# Substitutions in a minibinder against an ArsR/SmtB family transcription factor

The target is an ArsR/SmtB family transcription factor from Maritimibacter.

Target sequence: MSLVQTFAALADPTRLALVSQLAGGPANVSELSEAHSLSQPAISKHLKVLEKAGLIETTVQGQTRPRKLVANNLQQVDLWLNAFRSLWDARLDRLGDFLDDGEDLQ

Starting binder: SIKKEVAREAQEFLEEALPLLETMIDELSEALEKGEDIDPEIAEILRQILRTLQQMHKNGEKIAEKVEAVLAQ

Here is the predicted structure of the unmutated complex.
Amino acid sequence: MSLVQTFAALADPTRLALVSQLAGGPANVSELSEAHSLSQPAISKHLKVLEKAGLIETTVQGQTRPRKLVANNLQQVDLWLNAFRSLWDARLDRLGDFLDDGEDLQ
Amino acid sequence: SIKKEVAREAQEFLEEALPLLETMIDELSEALEKGEDIDPEIAEILRQILRTLQQMHKNGEKIAEKVEAVLAQ
Repeated sequence: MSLVQTFAALADPTRLALVSQLAGGPANVSELSEAHSLSQPAISKHLKVLEKAGLIETTVQGQTRPRKLVANNLQQVDLWLNAFRSLWDARLDRLGDFLDDGEDLQ
Repeated sequence: SIKKEVAREAQEFLEEALPLLETMIDELSEALEKGEDIDPEIAEILRQILRTLQQMHKNGEKIAEKVEAVLAQ
């Protein structure tokens, strides 16, 4: 699983909403399309991005093909998000220190 | 001033970034609140992610307050 593909897959509000719904259980394209008010082709395109990143997988249940989250790969997201938090905090803390400096260079 | 120019640029960044964090936090919080059917392993991973996002948002809000104070001078 590529770090770049993983973060590209999650850097989209629609794909985040799909992940949040799939956290409540598997869902097929039709269910996701209705829940998010998007066409099935649009939902399928988003799901392909998530599946290529390894964040979801397609299962088979009778004649339906529900998507579900892949727990191990979600754990990798958590690990990398913590690394990003460290960079986020360091950059913001340095900015905060700069803004707190008593010198105003107007 | 340089300080106000940096504060303006930081404000623009945070006005874009903080709502995205808020959306992610809200979506994950809602999913966990519904949690009767969530796989326990997935639920624990999502709680870890949620905590990290909340920490980032808290620091981002702290800095946003400093930015507003600088721009108000």

All structures and binding changes here are computed predictions, not laboratory measurements.

## Lys3→Glu, Ile38→Val, Ile49→Val

What follows from reversing a charge in the binder's first helix and shortening isoleucines in its loop and second helix?

Predicted binding is reduced, so the starting design remains the reference, the best so far. Lys3 touches target Leu99 and hydrogen-bonds to the backbone of Leu99 and Asp101, whereas Glu3 only touches target Gly102. Binder Gln55 also loses its hydrogen bond to target Arg85. Both valines keep the old contacts, which points toward Glu3 without proving it responsible.

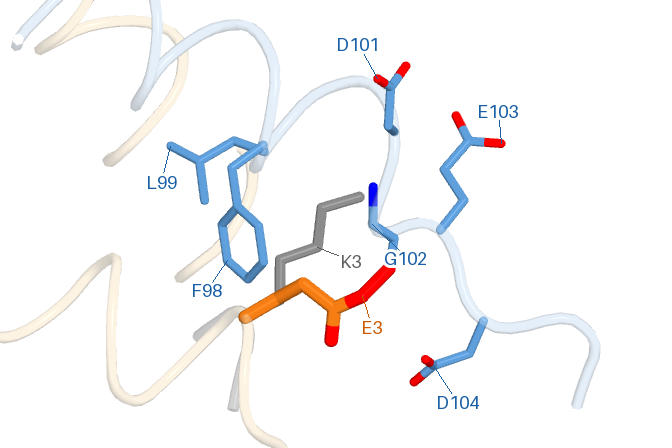
Lys3→Glu near target Leu99, Asp101 and Gly102, with the old side chain gray, the new one orange and target residues blue. Here and below, any dashes link polar atoms that lie close in one sampled model; the description keeps to bonds found in a majority of the models.

## Glu27→Asp, Ile45→Val, Ile63→Phe

How does the binder fare with two shorter side chains and a new ring in its second helix?

The modelled interface deteriorates, and the reference stands. Phe63 adds target Gly96 and Leu99 to its Leu92 and Leu95 contacts, but Asp27 loses target Ala17 and Val45 loses target Ala71. Binder Asn59 also stops hydrogen-bonding to target Asp93. These losses may outweigh the ring's reach.

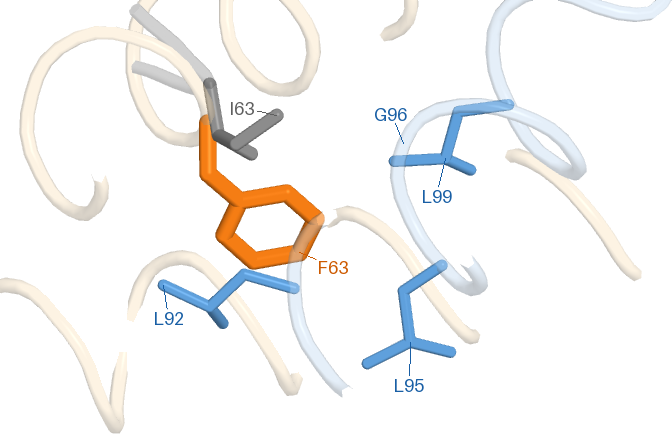
Ile63→Phe beside target Leu92, Leu95, Gly96 and Leu99.

## Lys4→Leu, Phe13→Leu

What do two leucines in the first helix do?

Predicted binding is unchanged, and neither is kept. Position 4 hardly meets the target. Leu13 gives up phenylalanine's contact with target Trp88, but binder Leu14 now rests against that ring, perhaps compensating.

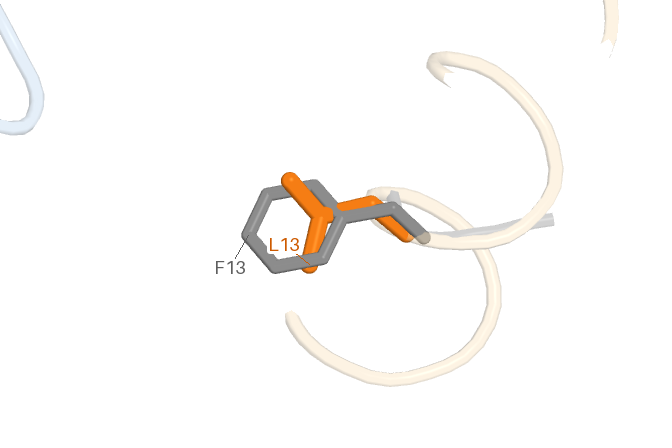
Phe13→Leu, with the old binder overlaid on the new pose and no target residue near enough to draw.

## Ile49→Met

Does a flexible, unbranched side chain matter at this second-helix position?

The predicted effect is neutral, so the reference stays. Methionine lies against target Asp78 and Leu81 just as isoleucine does. Elsewhere, binder Glu27 gains target Leu16 while binder Ile45 loses target Ala71, apparently an even trade.

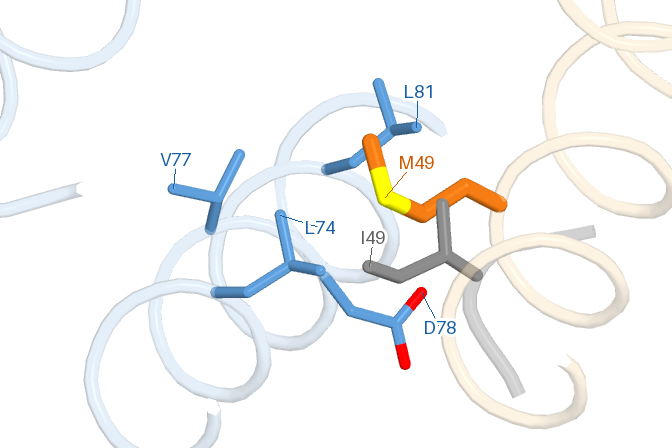
Ile49→Met near target Leu74, Val77, Asp78 and Leu81.

## Leu14→Met, Glu41→Asp, Gly60→Glu

What happens when a first-helix methionine accompanies a shortened acid and an added acid in the second helix?

This variant is expected to be a weaker binder and is dropped. In the reference, Glu41 touches target Ala71, Leu14 grazes target Leu92, and Gly60 sits by target Trp88 and Leu92. Glutamate may suit that hydrophobic spot poorly, but the variant's placement is too uncertain for contacts to explain the result.

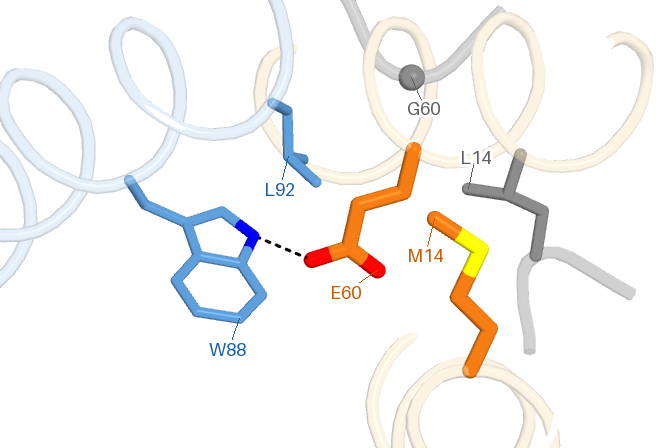
Gly60→Glu and Leu14→Met near target Trp88 and Leu92.

## Ile42→Thr, Gln48→Arg, Thr52→Val

How does redistributing polarity along the second helix turn out?

The predicted effect is negative, and the reference holds. Ile42 ordinarily contacts target Leu69, while Gln48 skims target Gln75 and Asp78. Thr52 meets target Leu81 and Arg85 and makes a hydrogen bond to Asn82 that valine's side chain cannot. Without a reliable pose for the variant, the cause stays open.

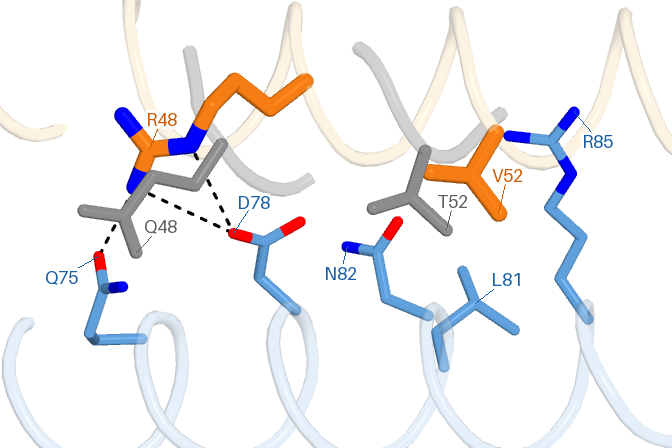
Thr52→Val and Gln48→Arg near target Gln75, Asp78, Leu81, Asn82 and Arg85.

## Glu41→Leu, Ile49→Tyr, Met56→Asp

What if the second helix takes on a leucine, a tyrosine and an aspartate?

Predicted binding is sharply reduced, and all three are discarded. Met56 normally lies against target Arg85 and Trp88, packing that a short, charged aspartate probably cannot supply. The variant has no dependable pose, however, and the substitutions facing target Ala71 (position 41) and Asp78 and Leu81 (position 49) may contribute.

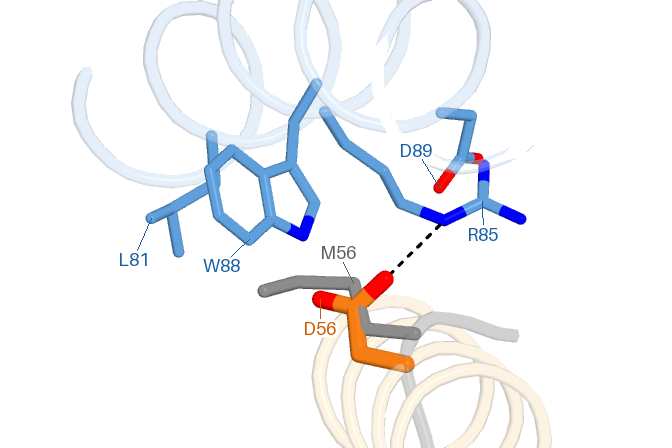
Met56→Asp near target Leu81, Arg85, Trp88 and Asp89.

## Met24→Trp

What does a bulky ring in the first helix change?

Predicted binding stays about the same, and Met24 is retained. Tryptophan keeps methionine's contact with target Leu16 and also reaches target Leu10, so an extra hydrophobic contact need not bring a gain.

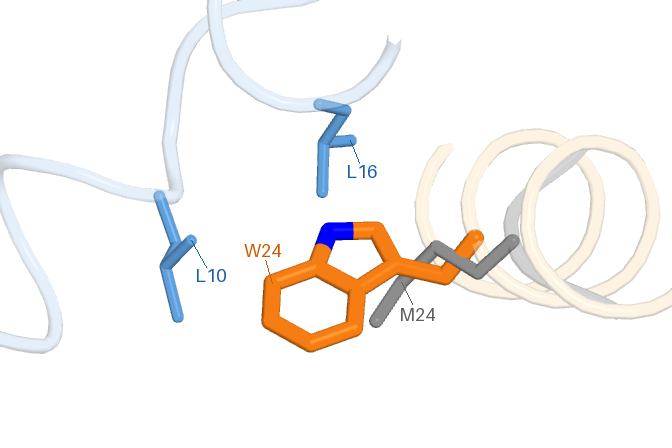
Met24→Trp beside target Leu10 and Leu16.

## Leu28→Asn

How does a polar amide compare with this first-helix leucine?

The modelled interface is about as good, and the reference is kept. Either residue only brushes target Ser20, which may explain the tolerance. Binder Ile38 and Ile42 gain target Gly24 and Leu74 respectively, while binder Met24 loses target Leu16.

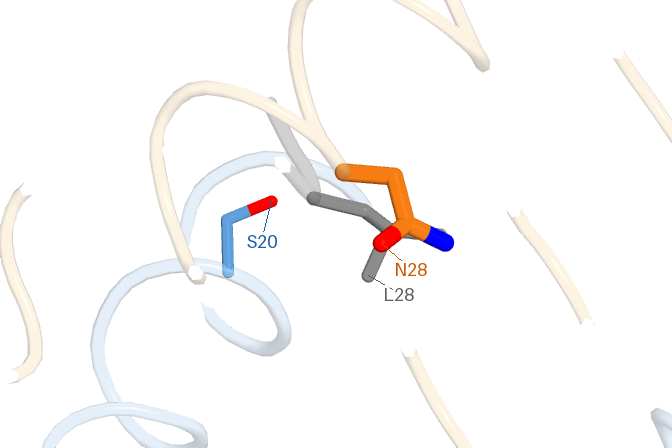
Leu28→Asn beside target Ser20.

## Gln48→Ser

What comes of a smaller polar side chain in the second helix?

Predicted binding is improved, making this the new reference. Glutamine only skims target Gln75 and Asp78, whereas serine hydrogen-bonds to Asp78. A short hydroxyl group plausibly meets that acid with little flexibility to lose. Binder Ile42 also gains target Leu74, although binder Thr52 loses its bond to target Asn82.

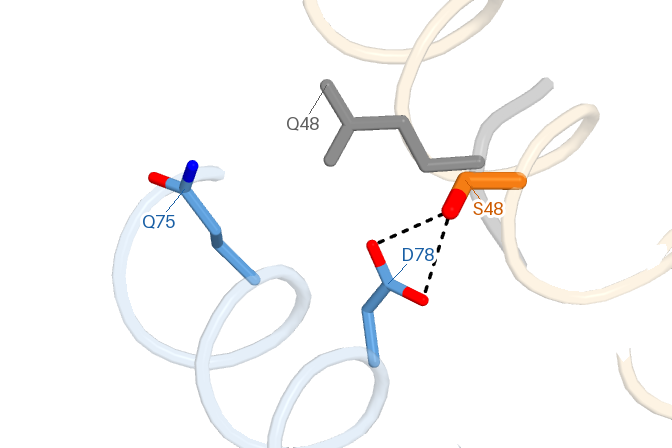
Gln48→Ser beside target Gln75 and Asp78.

## Asp39→Asn, Met56→Lys

What results from neutralizing a loop acid and placing a positive charge in the second helix?

The modelled interface deteriorates greatly, so neither substitution survives. Asp39 scarcely reaches target Ala23, but Met56 nestles against target Phe84, Arg85 and Trp88. The variant cannot be placed reliably. Still, both steps that put a charge at 56 fare very badly, suggesting a need for hydrophobic character, though neither isolates it.

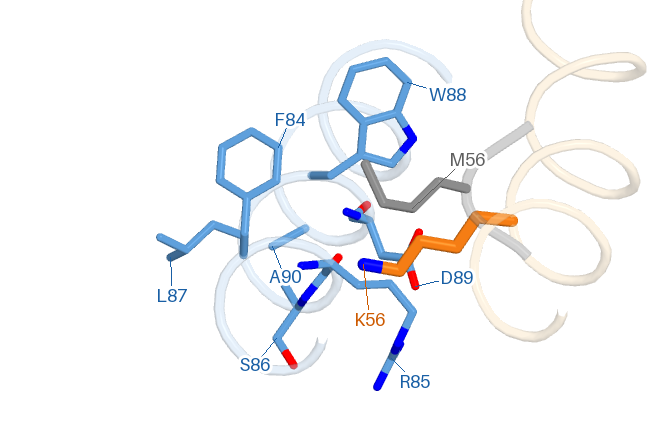
Met56→Lys, overlaid on the earlier design's pose, near target Phe84, Arg85 and Trp88.

## Gly35→Ala, Ile49→Met, Asn59→Lys

How does an alanine at the end of the first helix combine with methionine and lysine in the second?

The result is expected to be a stronger binder, and all three enter the reference. Ala35 reaches target Ala23, where glycine has no stable contact, and binder Ile38 shifts to target Gly24. Met49 adds target Leu74. Lys59 replaces asparagine's hydrogen bond to target Asp89 with a salt bridge to Asp93 and packing against Leu92. Met49 alone is neutral in an earlier step, so the gain may come from its companions or the combination.

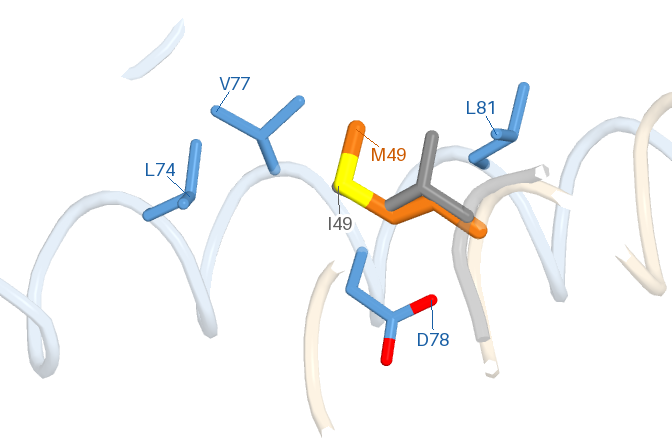
Ile49→Met among target Leu74, Val77, Asp78 and Leu81.

## Glu27→Tyr, Thr52→Ser

What is the effect of an aromatic ring in the first helix and one less methyl group in the second?

The modelled interface improves, and both substitutions are carried forward. Glu27 only grazes the target in the reference, while tyrosine settles against target Pro13, Leu16 and Ala17. Ser52 keeps target Leu81 but loses Arg85. Covering that nonpolar patch with a ring seems the likelier cause, though tyrosine is not tested alone.

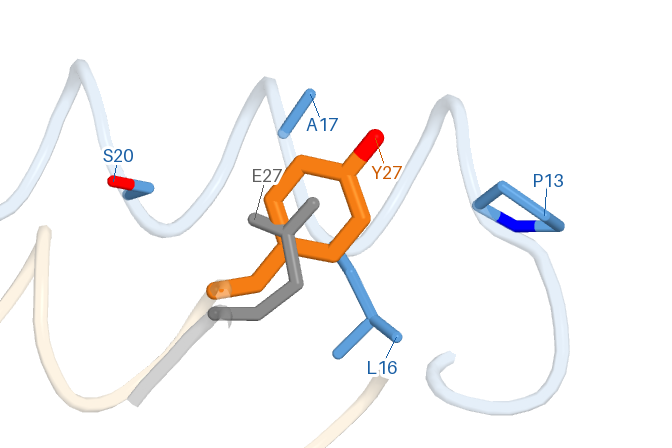
Glu27→Tyr beside target Pro13, Leu16, Ala17 and Ser20.

## Ile38→Ser, Val67→Ala

Do smaller residues in the loop and late in the second helix make a difference?

Predicted binding is essentially unchanged, so the reference stands. Ser38 keeps the contact with target Gly24 and adds a hydrogen bond to its backbone. Position 67 stays at the fringe of target Leu99.

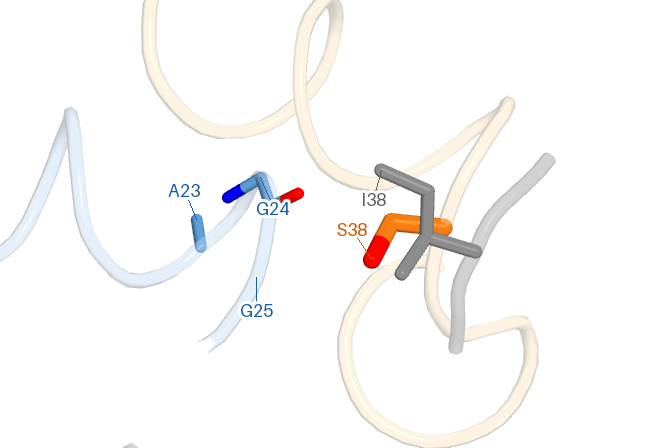
Ile38→Ser near target Ala23, Gly24 and Gly25.

## Ile38→Ser

What does the loop serine do by itself?

The predicted effect is again neutral, and Ile38 stays. The same bond to target Gly24 forms, so Ala67 is unlikely to be masking a benefit in the previous step. The bond may merely replace one with water.

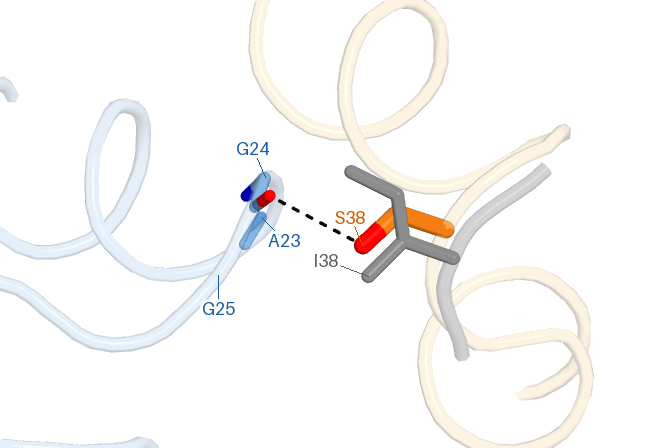
Ile38→Ser alone, beside target Ala23, Gly24 and Gly25.

## Lys3→His, Ser52→Gln, Lys59→Phe

How does the binder respond when two lysines become rings and a serine becomes a longer amide?

Predicted binding is reduced, and the variant is set aside. His3 gains hydrogen bonds to the backbone of target Phe98 and Gly102 but loses contact with Asp104. Gln52 bonds to target Asp78 and Asn82. Phe59, however, gives up the target Trp88 contact and the Asp93 salt bridge. That loss may outweigh the new bonds, though this step cannot separate the substitutions.

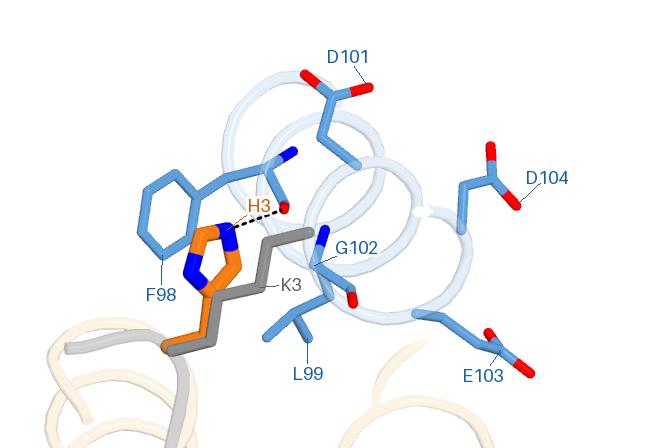
Lys3→His near target Phe98, Leu99, Gly102 and Asp104.

## The resulting design and what the target wants

The best design carries Glu27→Tyr, Gly35→Ala, Gln48→Ser, Ile49→Met, Thr52→Ser and Asn59→Lys. Its interface is confidently modelled, and predicted binding is greatly improved over the start.

Final binder: SIKKEVAREAQEFLEEALPLLETMIDYLSEALEKAEDIDPEIAEILRSMLRSLQQMHKKGEKIAEKVEAVLAQ

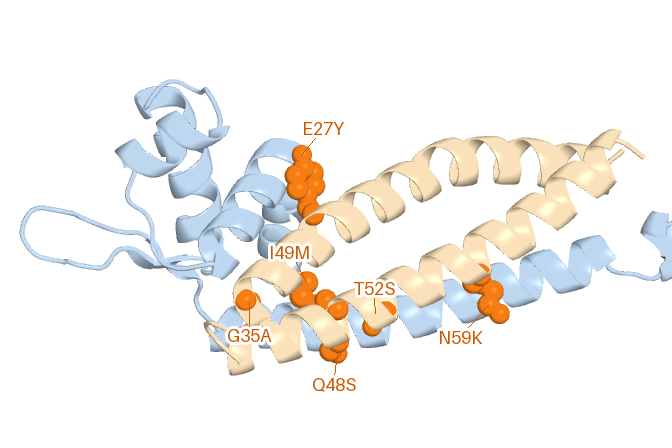
The final complex, with the target pale blue, the binder pale orange and side chains that differ from the start as orange spheres.

The predictions favor a hydrophobic stripe along the binder's second helix. Ile42, Ile45, Met49 and Leu53 cover the target from Leu69 to Leu81, Met56 meets target Phe84 and Trp88, and Ile63 and Val70 reach target Leu92, Leu95 and Leu99. From the first helix, binder Phe13, Ala17 and Leu21 also surround target Trp88.

Beside this stripe, they favor partners for the target's acids: a small hydroxyl at binder position 48 for Asp78, and lysines at 59 and 66 for Asp93 and Asp100. An aromatic residue at 27 and small residues at 35 and 52 also fit, although only Ser48 shows a predicted gain in isolation.

The predictions argue most strongly against variants with a charge at binder position 56. Acids at 3 or 60, threonine at 42 and phenylalanine at 59 also accompany reduced predicted binding, always alongside other substitutions. Extra contacts at 24 or 38 bring no predicted advantage.